# Mutations at a modeled nanobody–deaminase interface

The starting design was a 121-residue nanobody (VHH) directed at 2-iminobutanoate/2-iminopropanoate deaminase from Paraburkholderia. All structures and outcomes below were computed, and none was measured.

Target: MEIQRVDAGARLSQAVKAGGLVFTVGQVATRTPGADVVTQVKDILDQIDGLLEKTGSSKELLVSATVYLADLAHFNDLNSVWDKWVVPGSTPARTTVHAQLLSPDYAVEIAVVAAAL

Starting design: QVQLVESGGGLVQAGGSLRLSCAASGFTFSSYIMYWYRQAPGKEREWVAAISPDGGNPRYADSVKGRFTISRDNAKNTVYLQMNSLKPEDTAVYYCNVRIKESSGTRKAYWGQGTQVTVSA

Predicted starting complex, target first:
Amino acid sequence: MEIQRVDAGARLSQAVKAGGLVFTVGQVATRTPGADVVTQVKDILDQIDGLLEKTGSSKELLVSATVYLADLAHFNDLNSVWDKWVVPGSTPARTTVHAQLLSPDYAVEIAVVAAAL
Amino acid sequence: QVQLVESGGGLVQAGGSLRLSCAASGFTFSSYIMYWYRQAPGKEREWVAAISPDGGNPRYADSVKGRFTISRDNAKNTVYLQMNSLKPEDTAVYYCNVRIKESSGTRKAYWGQGTQVTVSA
Repeated sequence: MEIQRVDAGARLSQAVKAGGLVFTVGQVATRTPGADVVTQVKDILDQIDGLLEKTGSSKELLVSATVYLADLAHFNDLNSVWDKWVVPGSTPARTTVHAQLLSPDYAVEIAVVAAAL
Repeated sequence: QVQLVESGGGLVQAGGSLRLSCAASGFTFSSYIMYWYRQAPGKEREWVAAISPDGGNPRYADSVKGRFTISRDNAKNTVYLQMNSLKPEDTAVYYCNVRIKESSGTRKAYWGQGTQVTVSA
């Protein structure tokens, strides 16, 4: 089985492709830290689109998504962006939980698994 | 400047076959994943199939697996959808699609005008 790593660093890779699947690291809004939740989710989903593209995948092929929210009050704002982004009929198994994130600048973190092309 | 032009739709009886084509221009076709989507009356546009840039890795929505085949010819800048064992539920306008990263860094979706497929009982 071939393992391909995207943007591999000393501690982690941004994405890993193996066995016909792509795994991303949890993405946070590195371009828009401290912004409102809607802005941060758009930032994160664009980063995920980029990682999926680099690994020969796309959001049509999502299998699972794990969403970490720093504040449960943001659930509807998350969904307002998510629902426009996700592909009808091809939605992933999504789990959303409350979690303390590593910086107060980040309101949301999302990791996905997708099938590879 | 990006253009996608679908053709090959029509009226067919259930159990029949059609082959759709999408002629592409205005971008480096062989560098991009190509998609087929469809939209039935009163429904949202839904994904049907995707194919890798080199043509070696097709993927399908569950509703069409085993009946539809996506392929591409990079020398002709064309993506195809072979539709077999058609059902009335396959009645829709079929669109090809590509997403291209613009110089601004934003991904923009391009769609053809679509081709109508009608499957009679």

Numbering is sequential along each chain, not an antibody scheme. Binder residues Y35, Y37, W47 and R99 gathered around the target's S58–L61 loop, and framework E44 lay against target P88. Binder I33, N57 and R59 met the target's C-terminal L117, while R107 in CDR3 reached a helix bearing target D46, D49 and E53.

## Trial 1. N57R/R99K/I100V

Binder N57, in CDR2, touched target L117 and hydrogen-bonded to its backbone. In CDR3, R99 formed a salt bridge with target E60, and I100 had no lasting contact. The triple mutation was predicted to bind far worse. No reliable pose emerged, and the loss could not be assigned to one change.

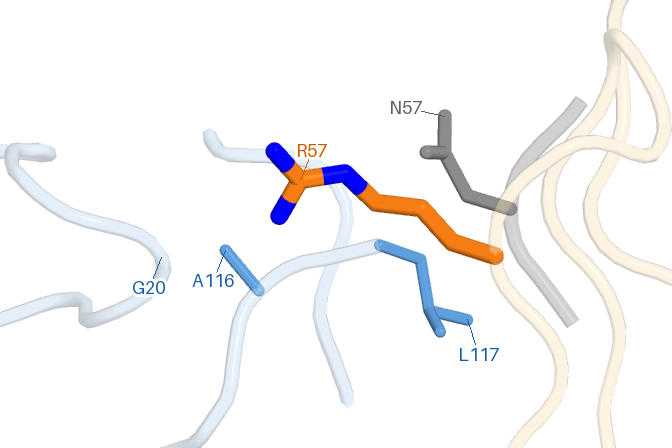
N57R near target G20, A116 and L117, with the old side chain gray, the new one orange and target residues blue. Throughout, dashed lines are the polar contacts of just the one model drawn; the text counts only contacts that most of the models share.

## Trial 2. R99M

This mutation replaced only the arginine paired with target E60. The modeled complex was strongly destabilized and had no dependable pose. Methionine is long but uncharged, so losing the salt bridge was the likely cause.

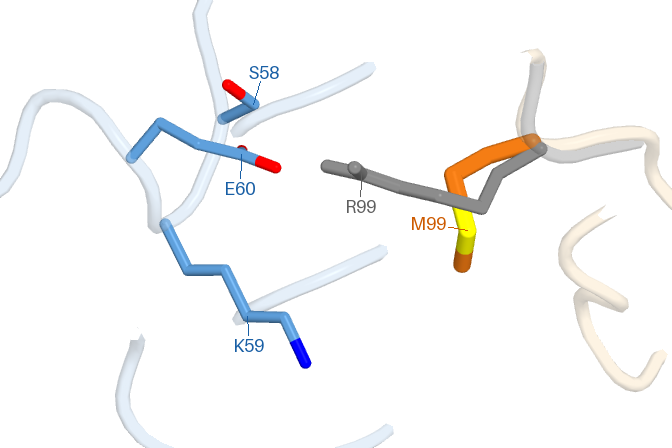
R99M laid onto the earlier design's pose, near target S58, K59 and E60.

## Trial 3. R99Y

Tyrosine took the place of the same partner of target E60. The binder was expected to bind much less tightly and could not be placed with confidence. A hydroxyl can hydrogen-bond to a carboxylate, but this rigid, neutral side chain apparently could not replace the charge.

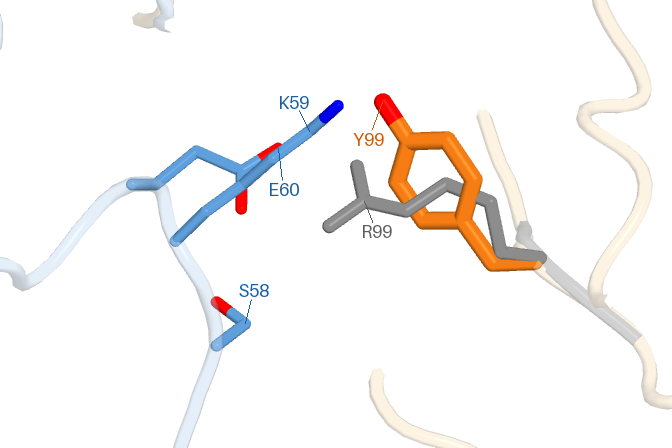
R99Y laid onto the earlier design's pose, near target S58, K59 and E60.

## Trial 4. R59F

Binder R59, in CDR2, rested against target L61 and L117 and hydrogen-bonded to the backbone of A116. With phenylalanine, predicted recognition was far poorer and the pose uncertain. The ring might suit the leucines, but it has no hydrogen-bond donor, which probably mattered here.

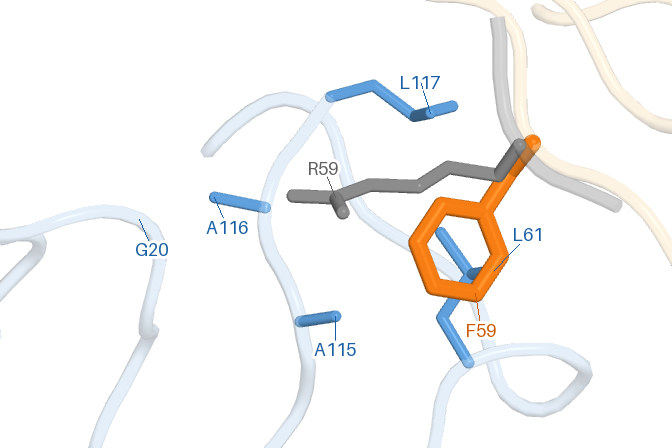
R59F near target G20, L61, A115, A116 and L117.

## Trial 5. S52D/N57G/P58N

In CDR2, S52 grazed target L117, N57 touched it and bonded to its backbone, and P58 made no regular contact. The prediction placed this variant far below the best design so far, still the starting one. No credible pose was found. Removing the side chain at 57 or adding an acid near the target's C-terminus may have contributed, but neither was isolated.

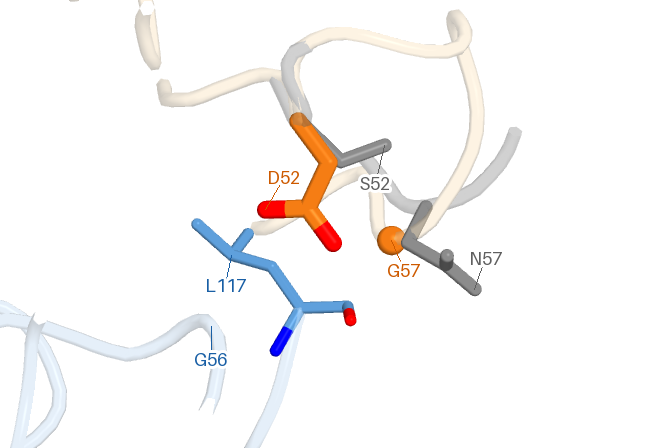
N57G and S52D laid onto the earlier design's pose, near target G56 and L117.

## Trial 6. I33Q

Binder I33, in CDR1, lay against target L117. Glutamine gave better predicted binding and was carried forward. Q33 kept that contact and added a hydrogen bond to the backbone of target S57. Its amide probably supplied a polar partner that isoleucine could not.

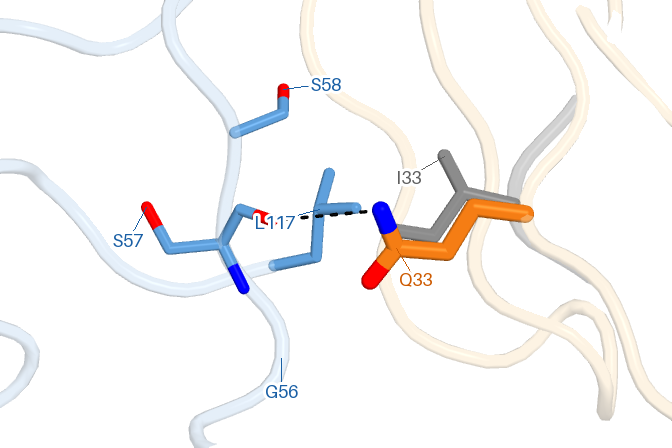
I33Q near target G56, S57, S58 and L117.

## Trial 7. A50L/P58A/I100V

Binder A50, in CDR2, only brushed target L117, while P58 and I100 had no persistent contacts. The modeled complex was greatly stabilized, and all three mutations were kept.

L50 packed against target L61 and L117, A58 grazed L117, and V100 made no steady contact. Binder T106 gained contact with target D46, and R107 neared the like-charged target R31. Binder Q33 lost its packing on L117, and N57 its hydrogen bond. With so many shifts, no single mutation could be credited.

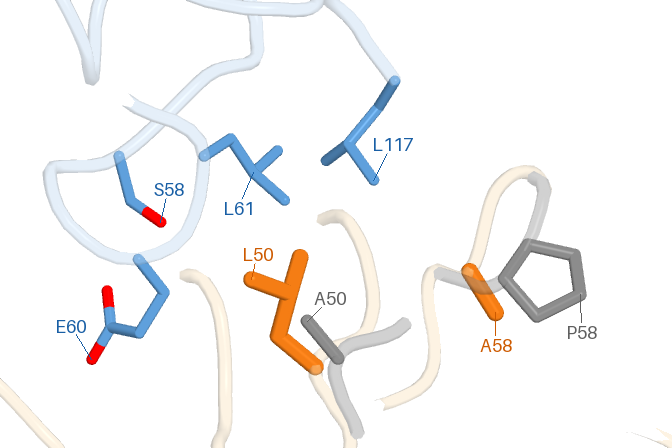
A50L and P58A near target S58, E60, L61 and L117.

## Trial 8. L50K

Binder L50 sat against target L61 and L117. With lysine, binding was expected to be much weaker, and no convincing pose remained. Burying a charge beside two leucines was probably costly, even with target E60 nearby.

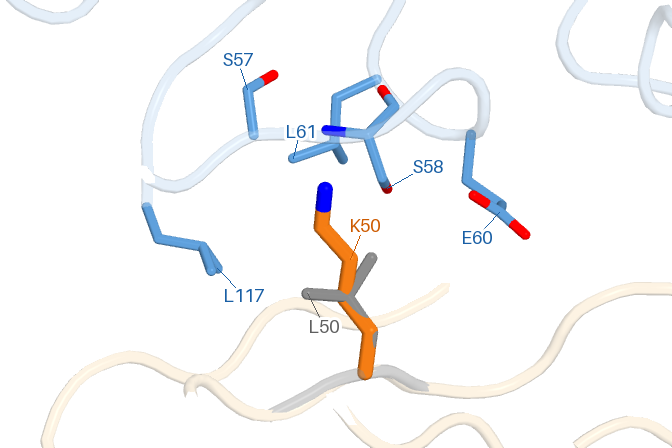
L50K laid onto the earlier design's pose, near target S57, S58, E60, L61 and L117.

## Trial 9. S31D/Q33K/L50A

Binder S31, in CDR1, had no stable contact, Q33 bonded to the backbone of target S57, and L50 touched target L61 and L117. Predicted recognition was far poorer. The pose was unresolved, so contacts could not show which mutation was responsible.

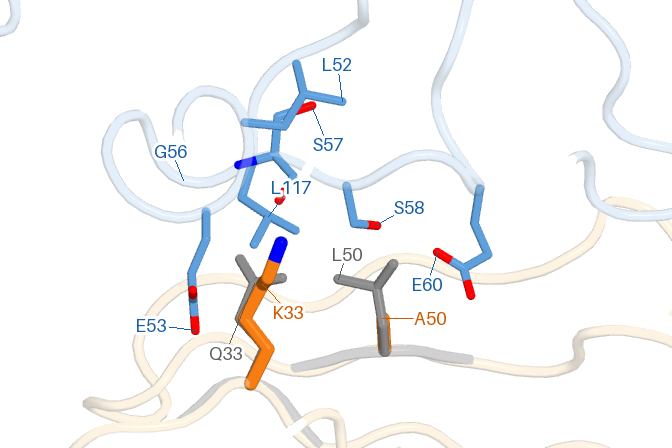
Q33K and L50A laid onto the earlier design's pose, near target L52, E53, G56, S57, S58, E60 and L117.

## Trial 10. N57K

Binder N57 now touched target L117 without a hydrogen bond. The lysine variant was predicted to surpass the best design so far and replaced it. K57 kept the packing and restored the bond to the L117 backbone. Its flexible reach and amine apparently outweighed the proximity of target K17, another positive charge.

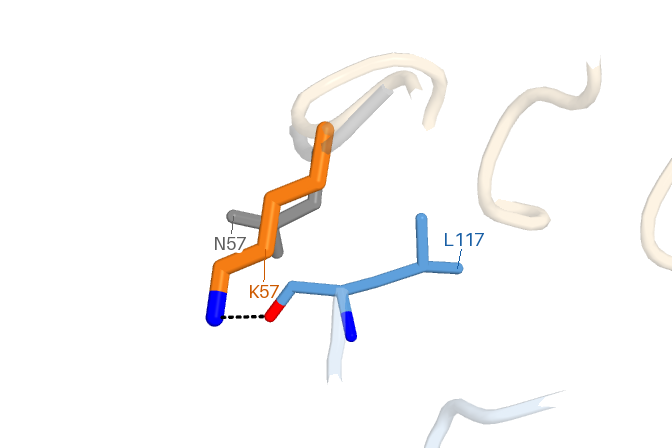
N57K beside target L117.

## Trial 11. R107Y

Binder R107 formed a salt bridge with target E53, lay against D49 and made a backbone hydrogen bond to D46. Tyrosine was predicted to bind far worse. Y107 held no consistent contact, and binder Y37 lost its packing on target E60. The acidic helix seemed to need a positive partner.

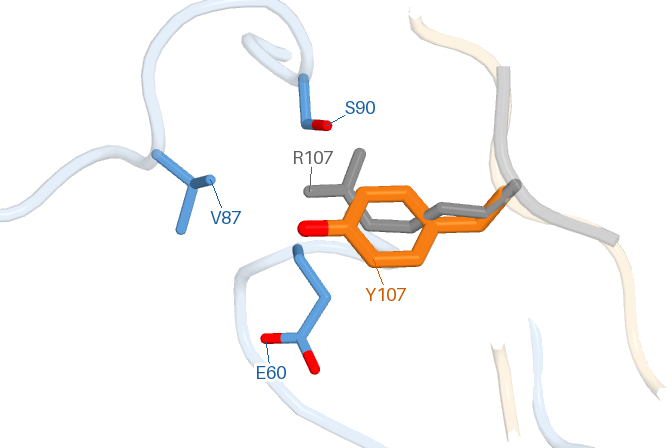
R107Y near target E60, V87 and S90, with the old binder laid onto the new pose.

## Trial 12. Y32F/R99K/G105Y

Binder Y32 had no steady contact, R99 paired with target E60 close to K59, and G105 grazed target R31 and D46. The modeled complex was destabilized.

F32 remained out of contact, and K99 kept the salt bridge. Y105 packed against target R31 and bonded to its backbone, and binder S104 also bonded to R31. However, binder T106 lost its packing on target D46, and R107 its bond to that residue. This shift of CDR3 may have cost more than it gained, though no mutation was isolated.

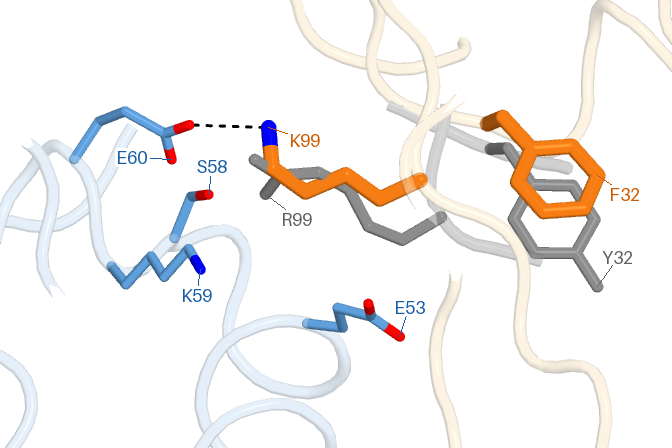
R99K and Y32F near target E53, S58, K59 and E60.

## Trial 13. R107N

Asparagine replaced the arginine spanning target D46, D49 and E53. The binder was expected to bind far less tightly. N107 retained only the backbone bond to D46, and binder Y37 lost contact with target V87. Together with the tyrosine result, this suggested that arginine's charge and reach mattered.

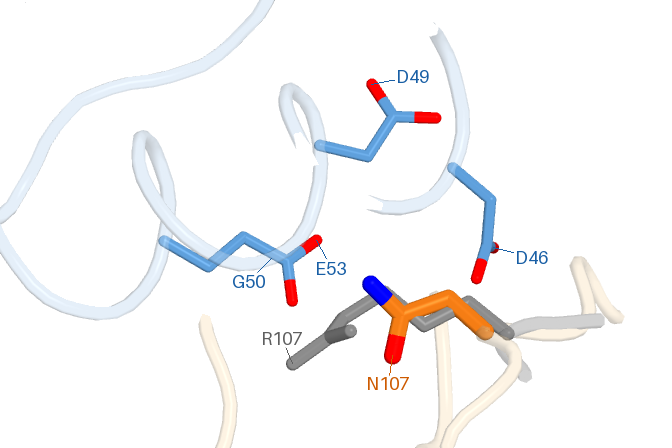
R107N near target D46, D49, G50 and E53.

## Trial 14. L50A

This mutation shortened the side chain lying against target L61 and L117. Predicted recognition was essentially intact, and L50 was retained. A50 only skimmed L117 and binder K57 lost its hydrogen bond, but Q33 regained contact with L117, perhaps compensating. Leucine alone was therefore unlikely to explain the gain in trial 7.

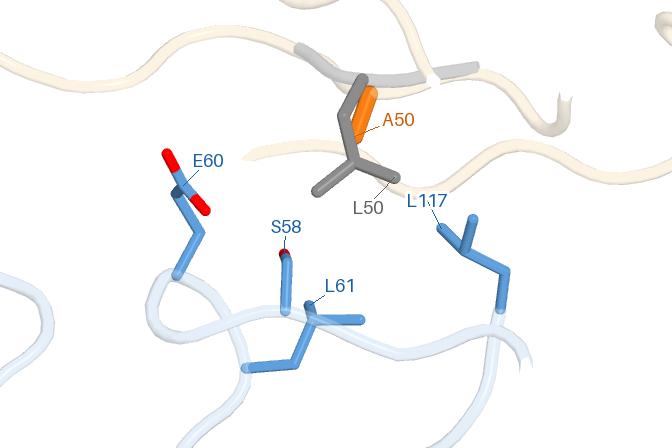
L50A near target S58, E60, L61 and L117.

## Trial 15. S31D/Q33K/K57R

Binder S31 made no regular contact, Q33 bonded to the backbone of target S57, and K57 touched and bonded to target L117. The prediction put the variant below the best design so far.

D31 found no partner. K33 kept the S57 bond, touched L117 and formed a salt bridge with target E53, while R57 kept only its packing. Binder T106 and R107 lost their contacts with target D46, and R107 also left D49. K33 may have competed with R107 for the acidic helix, but this was not tested separately.

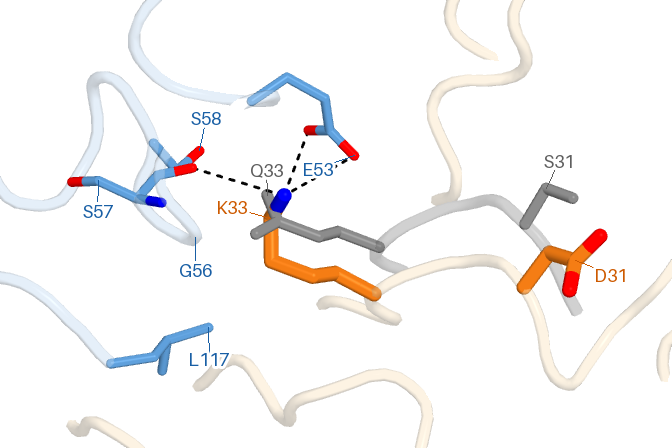
Q33K and S31D near target E53, G56, S57, S58 and L117.

## Trial 16. R99H

Histidine replaced the arginine that bridged to target E60 near K59. Predicted binding was far worse, with no trustworthy pose. Histidine is shorter and mostly neutral, so it probably could not sustain the ion pair.

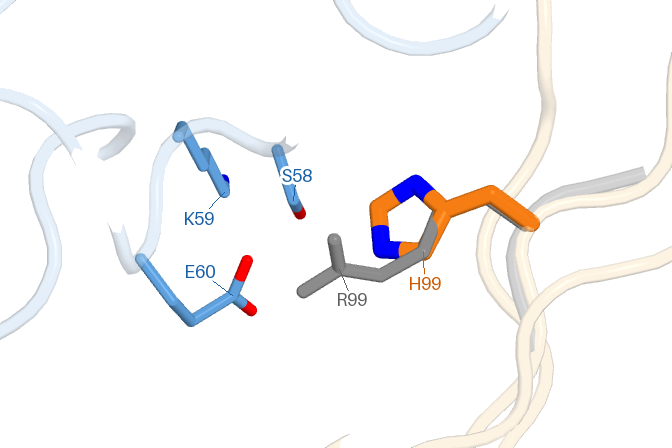
R99H laid onto the earlier design's pose, near target S58, K59 and E60.

## Final design and target preferences

The best design overall came from trial 10 and carried I33Q/A50L/N57K/P58A/I100V. Its interface was modeled with confidence, and it was predicted to bind far better than the starting design.

Final design: QVQLVESGGGLVQAGGSLRLSCAASGFTFSSYQMYWYRQAPGKEREWVALISPDGGKARYADSVKGRFTISRDNAKNTVYLQMNSLKPEDTAVYYCNVRVKESSGTRKAYWGQGTQVTVSA

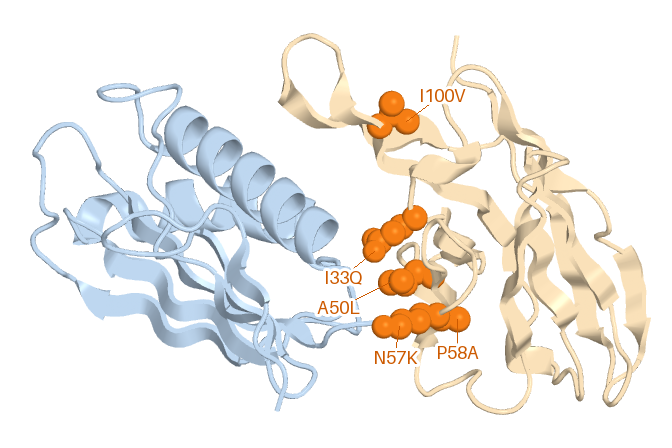
The final complex, with the target pale blue, the binder pale orange and side chains that differ from the start as orange spheres.

The predictions favored long, positive side chains at binder 99 and 107, facing target E60 and the D46/D49/E53 helix. Arginine did best, and every neutral replacement fared far worse. Binder Y35, Y37 and W47 also surrounded E60 but were never varied.

Near the target's C-terminus, the predictions favored side chains able to hydrogen-bond to backbone: binder Q33 to target S57, K57 to L117 and R59 to A116. Position 50 accepted leucine or alanine beside target L61 and L117. They argued against lysine at 50, phenylalanine at 59, and combinations that gained contacts while loosening CDR3 from target D46.